A minibinder against a putative endonuclease from Cyclobacterium

The starting design is a 73-residue minibinder that lays one strand and one helix against its target, a putative endonuclease from Cyclobacterium. All structures and outcomes here are computed, and none has been checked by experiment.

Target sequence: MFTVYVLYSEKFNKIYIGFTSDLEKRLISHNELGKKGWTIKFRPWNVIHTEKFESKKEAMDREKYLKTGILLHKLF

Starting binder sequence: NFIKVGADKNEGYVETPFDASSAEVREAIRLIDEEIEENRRKGNDDAVMILRIIRAWLLVLLVMAEERERAQQ

Predicted starting complex, target first:
């Protein structure tokens, strides 16, 4: 099971897109407890989007959906 | 470097400004394709699948950047 998440730093106008098997622990690392890495330079981070995937099929279906939406957008 | 991408078996990321240019987003897509291929070679199939989801979001960002740039002309 994986979660895709998007963080936005309003103060610095930065986006971080990541995935993890443990979102709660990872968010605490980004905002509070982590001591290394890019994201600590741009705290605080706000979670603006999450997508959870419990199976490979769910991830494949999501990818297909996103690609379909992009094609429809281009037609207009 | 302004655009960075990385992944391993359990975690991955893309770092980019919210208002990245279409050129910058295309570079992020190129880098994520390299990471996808590296993870495919390593047998990190779950990472490959999730990186493809992130790539799909980068395509959305690309369309938005192209529209923004078109509107400025």
């Amino acid at each position: 099971m994986f979660t895709v998440y998007v963080l936005y730093s309003e103060k610095f106008n930065k986006i971080y897109i990541g995935f993890t098997s443990d979102l709660e622990k990872r968010l605490i690392s980004h905002n509070e407890l982590g001591k290394k890495g890019w994201t600590i330079k741009f705290r605080p981070w706000n979670v603006i989007h999450t997508e959870k995937f419990e199976s490979k099929k769910e991830a494949m279906d999501r990818e297909k959906y996103l690609k379909t939406g992009i094609l429809l957008h281009k037609l207009f | 470097n302004f655009i960075k991408v990385g992944a391993d078996k359990n975690e991955g990321y893309v770092e980019t400004p919210f208002d990245a240019s279409s050129a910058e987003v295309r570079e992020a897509i190129r880098l994520i394709d390299e990471e996808i291929e590296e993870n495919r070679r390593k047998g990190n199939d779950d990472a490959v699948m999730i990186l493809r989801i992130i790539r799909a979001w980068l395509l959305v960002l690309l369309v938005m950047a192209e529209e923004r740039e078109r509107a400025q002309q």

The binder's second strand pairs with a target strand, with backbone hydrogen bonds from Gly12, Val14 and Thr16 to target Phe19, Ile17 and Ile15. Its second helix sets Ile50, Ile53, Ile54 and Trp57 against a largely hydrophobic surface and continues past target Ile70 and His73. Each variant is made from and compared with the parent, meaning the best design so far.

Mutating binder Glu11 to Gln and Glu67 to Trp gives a predicted loss. In the parent, Glu11 forms a salt bridge with target Arg26, and Glu67 hydrogen-bonds to target His73. Removing either carboxylate could matter, but the variant cannot be placed reliably on the target, so its contacts are unknown.

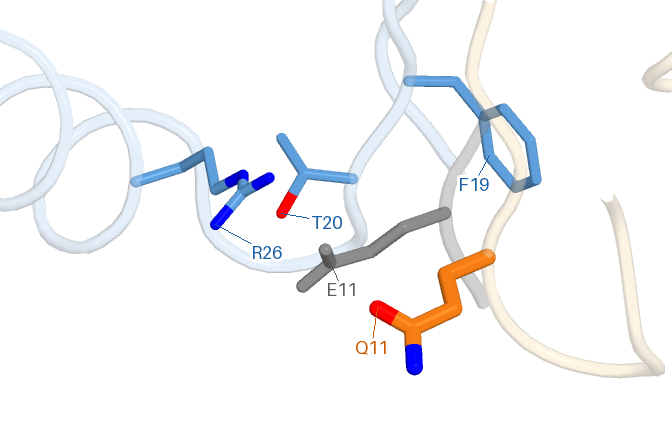
Binder Glu11 to Gln beside target Phe19, Thr20 and Arg26, with the old side chain gray, the new one orange and target residues blue. Each close-up shows one of several predicted models, with close polar atoms joined by dashes; the text goes by what most predictions agree on, which may be fewer bonds.

Binder Asn10 to Val comes out behind in the prediction. This loop asparagine only grazes target Phe2, Phe19, Thr20 and Ser21, and the variant has no dependable modelled position, so the contacts do not explain the result.

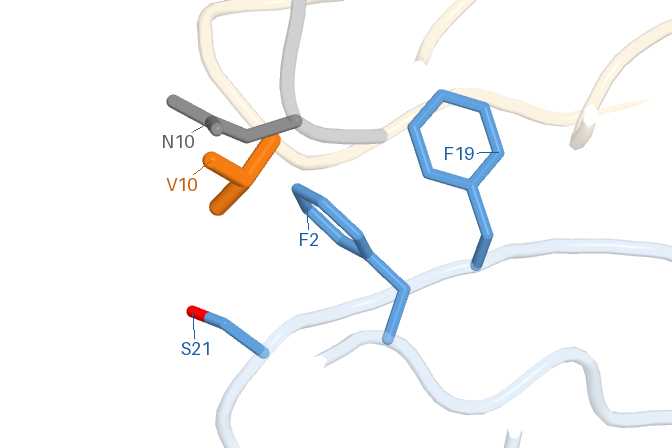
Binder Asn10 to Val near target Phe2, Phe19 and Ser21.

For binder Gly12 to Asn with Ile53 to Met, the predicted effect is negative. Gly12 pairs with the backbone of target Phe19, while Ile53 nestles among target Phe53, Ala59 and Arg62. Either site might be sensitive to side-chain shape, though the new complex is too uncertain to tell.

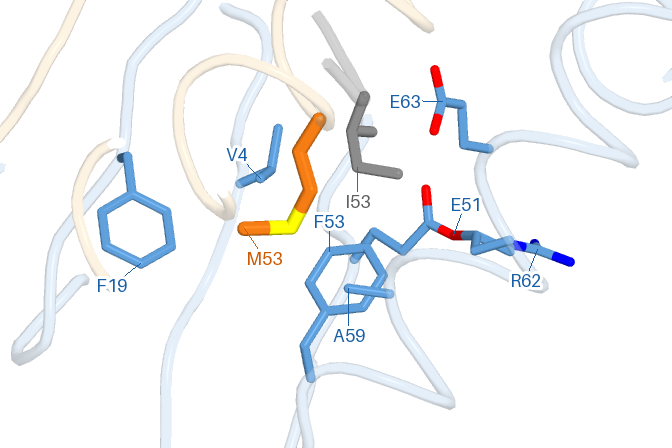
Binder Ile53 to Met among target Val4, Phe53, Ala59 and Arg62.

Changing binder Asp8 to Ser and Val14 to Ser is predicted to destabilize the complex. Asp8 hardly reaches target Phe19, whereas Val14 pairs with target Ile17. Serine favors strands less than valine does and may loosen that pairing, but there is no trustworthy pose to confirm it.

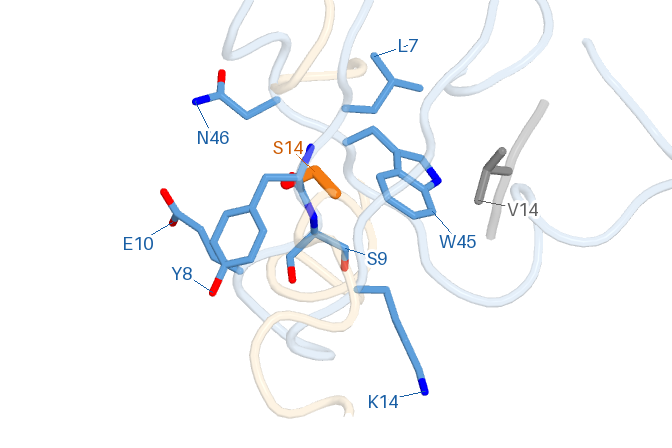
Binder Val14 to Ser, overlaid on the parent's pose, with target Tyr8, Lys14 and Trp45.

Binder Ile53 to Glu with Val60 to Gln brings a predicted loss. The variant's placement is unresolved, but in the parent these residues meet hydrophobic groups, Ile53 at target Phe53 and Ala59, and Val60 at target Ile70. Burying polar side chains there is probably costly.

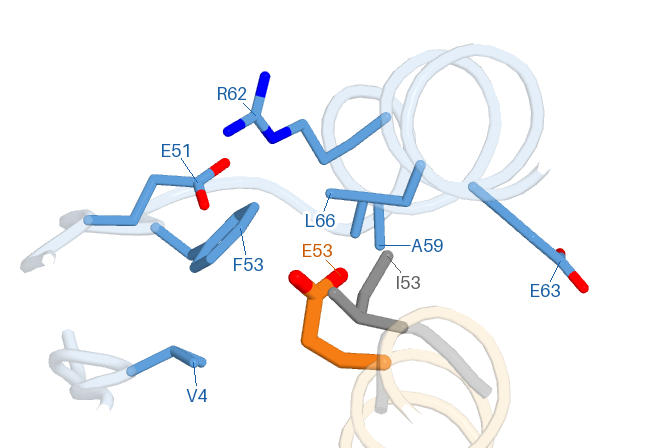
Binder Ile53 to Glu with target Phe53, Ala59, Arg62 and Glu63.

With binder Phe18 to Tyr and Ile54 to Gln, the design falls behind in the prediction. Phe18 rests against target Tyr8, Asn13 and Ile15, and Ile54 covers target Ile17 and Gly18. Both mutations add polarity, but their effects cannot be separated, and no reliable arrangement emerges.

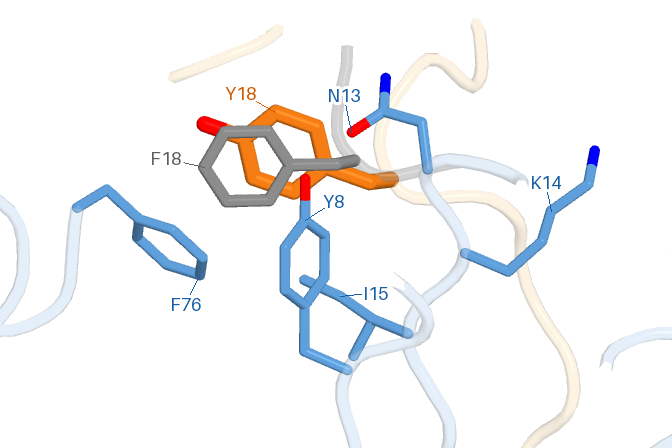
Binder Phe18 to Tyr beside target Tyr8, Asn13 and Ile15.

Binder Phe2 to Gln leaves the prediction about level. The phenylalanine has no consistent partner here, and the glutamine only brushes target Trp38, as suits a peripheral position. The starting design remains the parent.

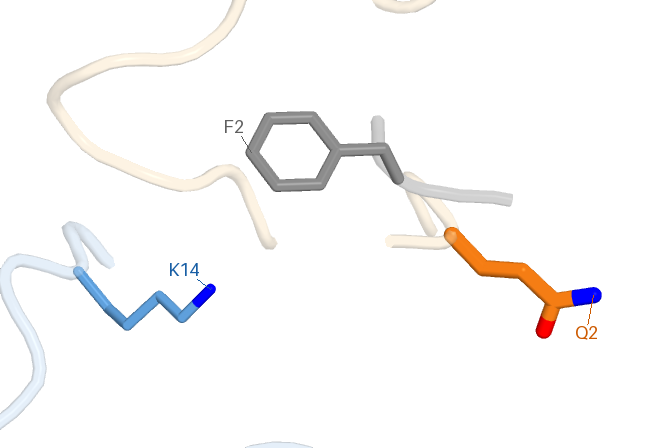
Binder Phe2 to Gln near target Lys14.

Binder Thr16 to Leu gives a predicted gain and is carried forward. Leucine keeps the backbone hydrogen bond to target Ile15 and adds side-chain packing against the same residue, so a hydrophobic contact probably reinforces the strand pairing. Elsewhere, binder Glu11 now meets target Thr20, and binder Ile50 meets target Phe53.

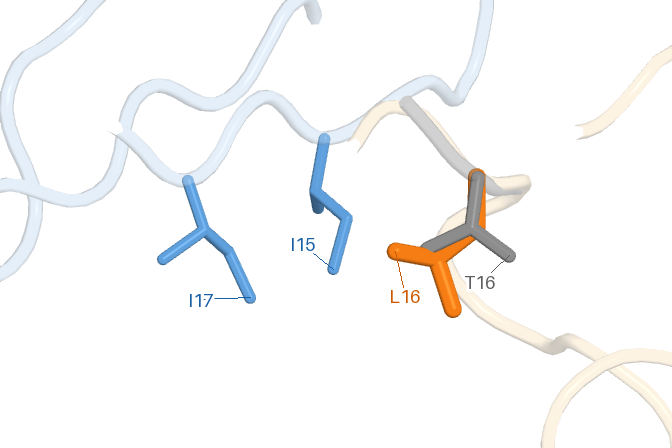
Binder Thr16 to Leu beside target Ile15 and Ile17.

For binder Tyr13 to Gly, the predicted effect is strongly positive, and the variant becomes the parent. The tyrosine leans on target Tyr16, whereas the glycine hydrogen-bonds to that residue through its backbone. Binder Asn10 gains a backbone hydrogen bond with target Ser21, and binder Glu15 trades target Tyr16 for Phe42 and Trp45. The bulky ring may have kept the strand from seating fully.

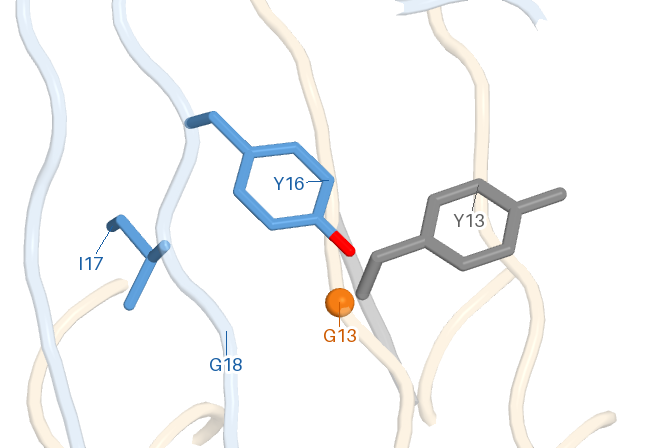
Binder Tyr13 to Gly against target Tyr16, Ile17 and Gly18.

Together, binder Glu15 to Met and Asp19 to Asn are predicted to stabilize the complex, and both are kept. Methionine touches the same target residues as glutamate, Trp38, Phe42 and Trp45, and an uncharged, flexible side chain plausibly suits this aromatic patch better. Binder position 19 loses a faint contact with target Asn13. Neither mutation is tested alone, so the credit belongs to the pair.

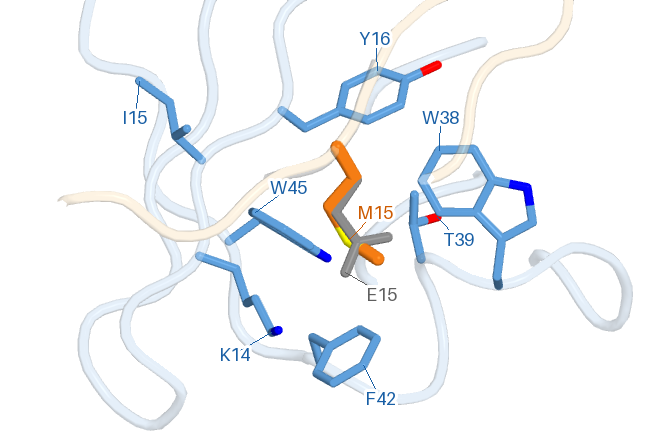
Binder Glu15 to Met with target Tyr16, Trp38, Phe42 and Trp45.

Binder Phe2 to Asn with Ile50 to Gly comes out ahead in the prediction, and both pass into the parent. Binder Phe2, which by now lies against target Phe42, gives way to an asparagine that just reaches target Lys14. Ile50 sits against target Phe2, Phe19 and Phe53, while glycine makes only glancing contacts. However, binder Met49 picks up target Phe2 and Met60 as it leaves Lys56, and binder Ile53 reaches target Val4. Less bulk may let the helix settle better, though either mutation could be responsible.

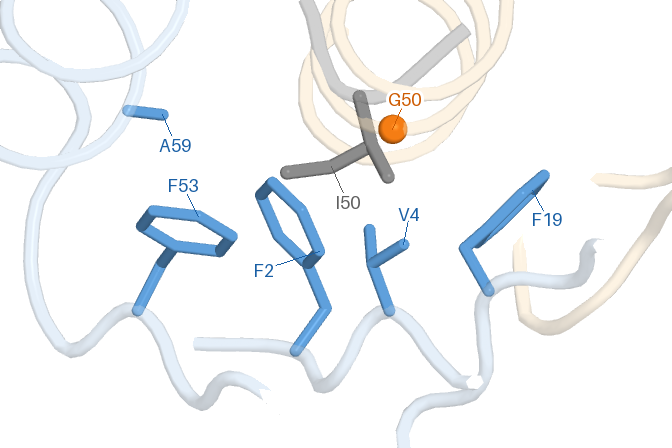
Binder Ile50 to Gly among target Phe2, Val4, Phe19 and Phe53.

Binder Ile54 to Leu makes little predicted difference and is not kept. Leucine still covers target Ile17, Gly18 and Phe19 and also reaches Val4, while the hydrogen bond from binder Gly13 to target Tyr16 drops out. The small changes may offset one another.

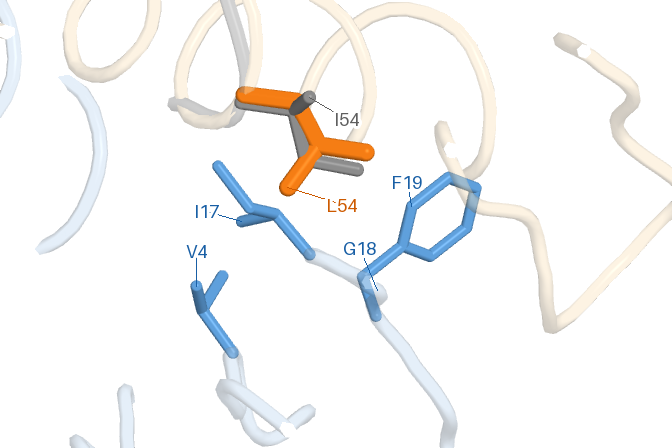
Binder Ile54 to Leu over target Val4, Ile17, Gly18 and Phe19.

The predicted effect of binder Ile54 to Met is roughly neutral, so isoleucine stays. Methionine lies over the same target stretch, Ile17 to Phe19, which suggests that this site accepts hydrophobic side chains of similar size but different shape.

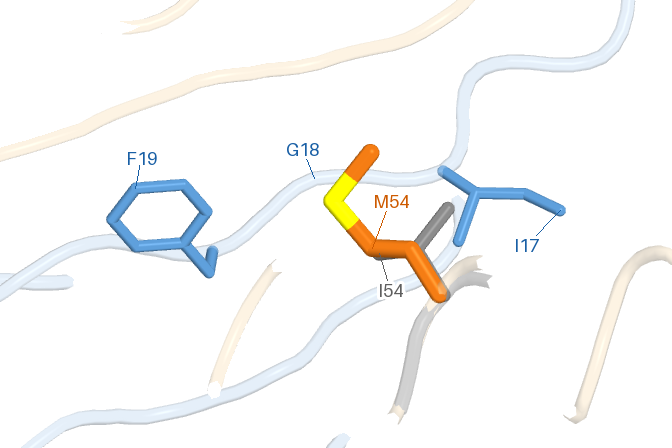
Binder Ile54 to Met over target Ile17, Gly18 and Phe19.

Mutating binder Lys4 to Ala and Leu16 to Gly produces a large predicted loss, and the parent stands. Alanine retains the lysine's contact with target Trp38, but glycine loses both the packing and the backbone hydrogen bond with target Ile15. The binder shifts, and its Gly13 no longer bonds to target Tyr16. This suggests a strand coming loose at position 16, although a contribution from Ala4 cannot be excluded.

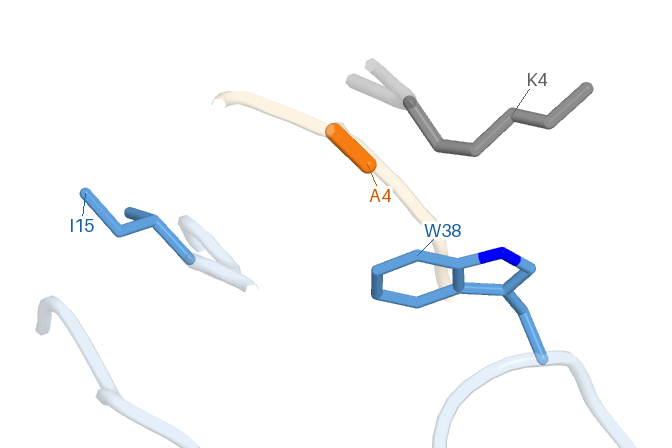
Binder Lys4 to Ala with target Ile15 and Trp38.

Binder Ile54 to Leu combined with Val60 to Ala comes out far behind in the prediction and is dropped. Leu54 keeps the isoleucine's partners, but Ala60 meets target Leu72 in place of Ile70, and binder Arg52 stops packing against target Glu63. Since Leu54 alone is neutral in this parent, the alanine is the likely cause, by itself or in combination. It may be too small to hold the helix against target Ile70.

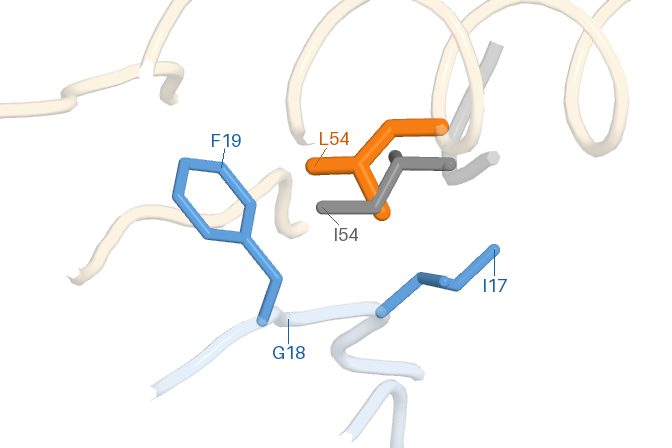
Binder Ile54 to Leu beside target Ile17, Gly18 and Phe19.

Binder Glu11 to Asp with Leu58 to Glu is predicted to be about even with the parent, which is retained. The shorter aspartate loses the salt bridge to target Arg26 but still touches it, and a hydrogen bond to target Thr20 may compensate. Leu58 only skims target Ile17 and the glutamate has no regular partner, so the new charge probably stays outside the interface.

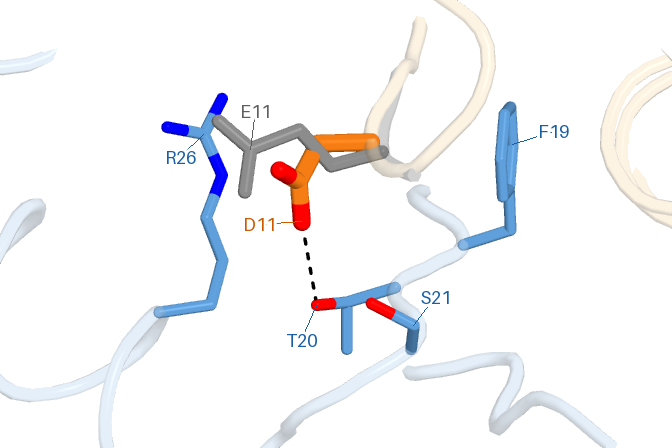
Binder Glu11 to Asp near target Phe19, Thr20, Ser21 and Arg26.

Pairing binder Glu11 to Asp with Phe18 to Tyr gives no clear predicted change, and neither is adopted. Aspartate again hydrogen-bonds to target Thr20, and tyrosine preserves the contacts with target Tyr8 and Asn13. This tolerance hints that Gln54 was the trouble in the earlier Tyr18 variant, although that had a different parent.

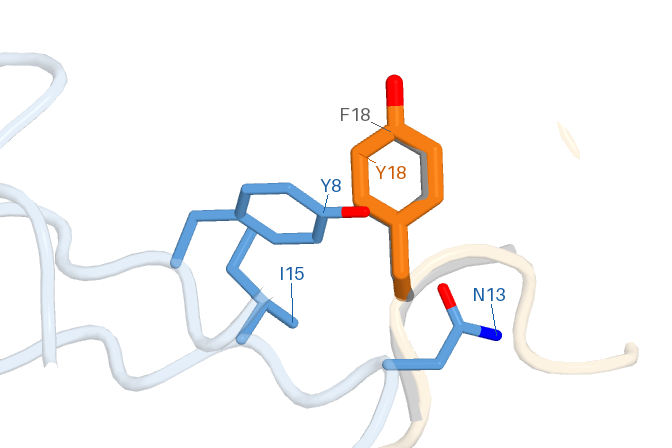
Binder Phe18 to Tyr against target Tyr8, Asn13 and Ile15.

Binder Phe18 to Leu comes out about level in the prediction, leaving the parent unchanged. Leucine keeps the backbone hydrogen bond with target Asn13 and touches target Tyr8, Asn13 and Ile15, so an aromatic ring seems unnecessary here.

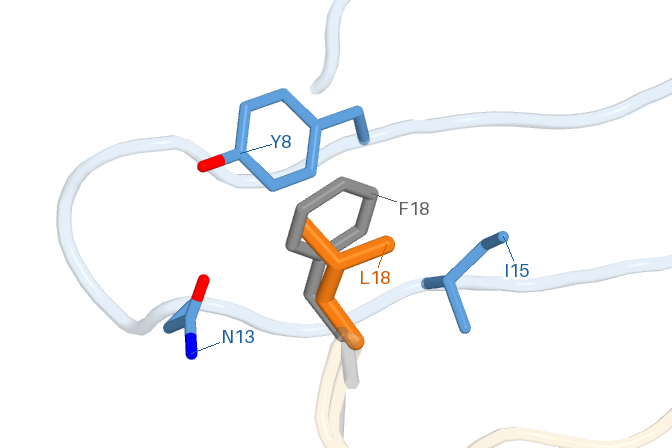
Binder Phe18 to Leu against target Tyr8, Asn13 and Ile15.

The best design overall carries Phe2 to Asn, Tyr13 to Gly, Glu15 to Met, Thr16 to Leu, Asp19 to Asn and Ile50 to Gly. It comes out far ahead of the start in the prediction, and its interface is modelled with confidence.

Final binder sequence: NNIKVGADKNEGGVMLPFNASSAEVREAIRLIDEEIEENRRKGNDDAVMGLRIIRAWLLVLLVMAEERERAQQ

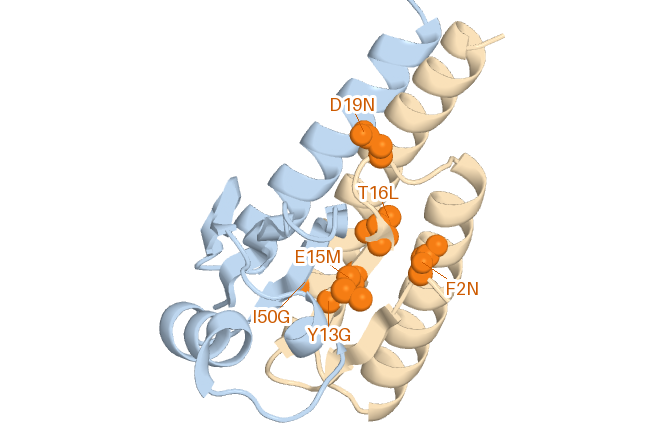
The whole final complex, with the target pale blue, the binder pale orange and side chains that differ from the start as orange spheres.

Against this target, the predictions favor a binder strand whose backbone pairs closely along target Asn13 to Ser21. That strand does best with glycine at 13, beside target Tyr16, and leucine at 16, against target Ile15. The favored design also keeps Gly12 and Val14 and presents Met15 to target Trp38, Phe42 and Trp45, though the evidence for these comes from paired mutations. Binder position 11 accepts Glu or Asp near target Arg26, and position 18 accepts Phe, Tyr or Leu.

On the binder helix, the predictions favor a hydrophobic face, with isoleucine at 53, Ile, Leu or Met at 54, and valine at 60 against target Ile70. Glycine at 50 is favored in company with Asn2. Binder Met49, Arg52 and Trp57 also carry the modelled interface but are never varied. The choices to avoid are tyrosine at 13 and valine at 10 and, less certainly because they come in pairs, glycine at 16, alanine at 60, polar side chains at 53, 54 or 60, and removing the acids at both 11 and 67.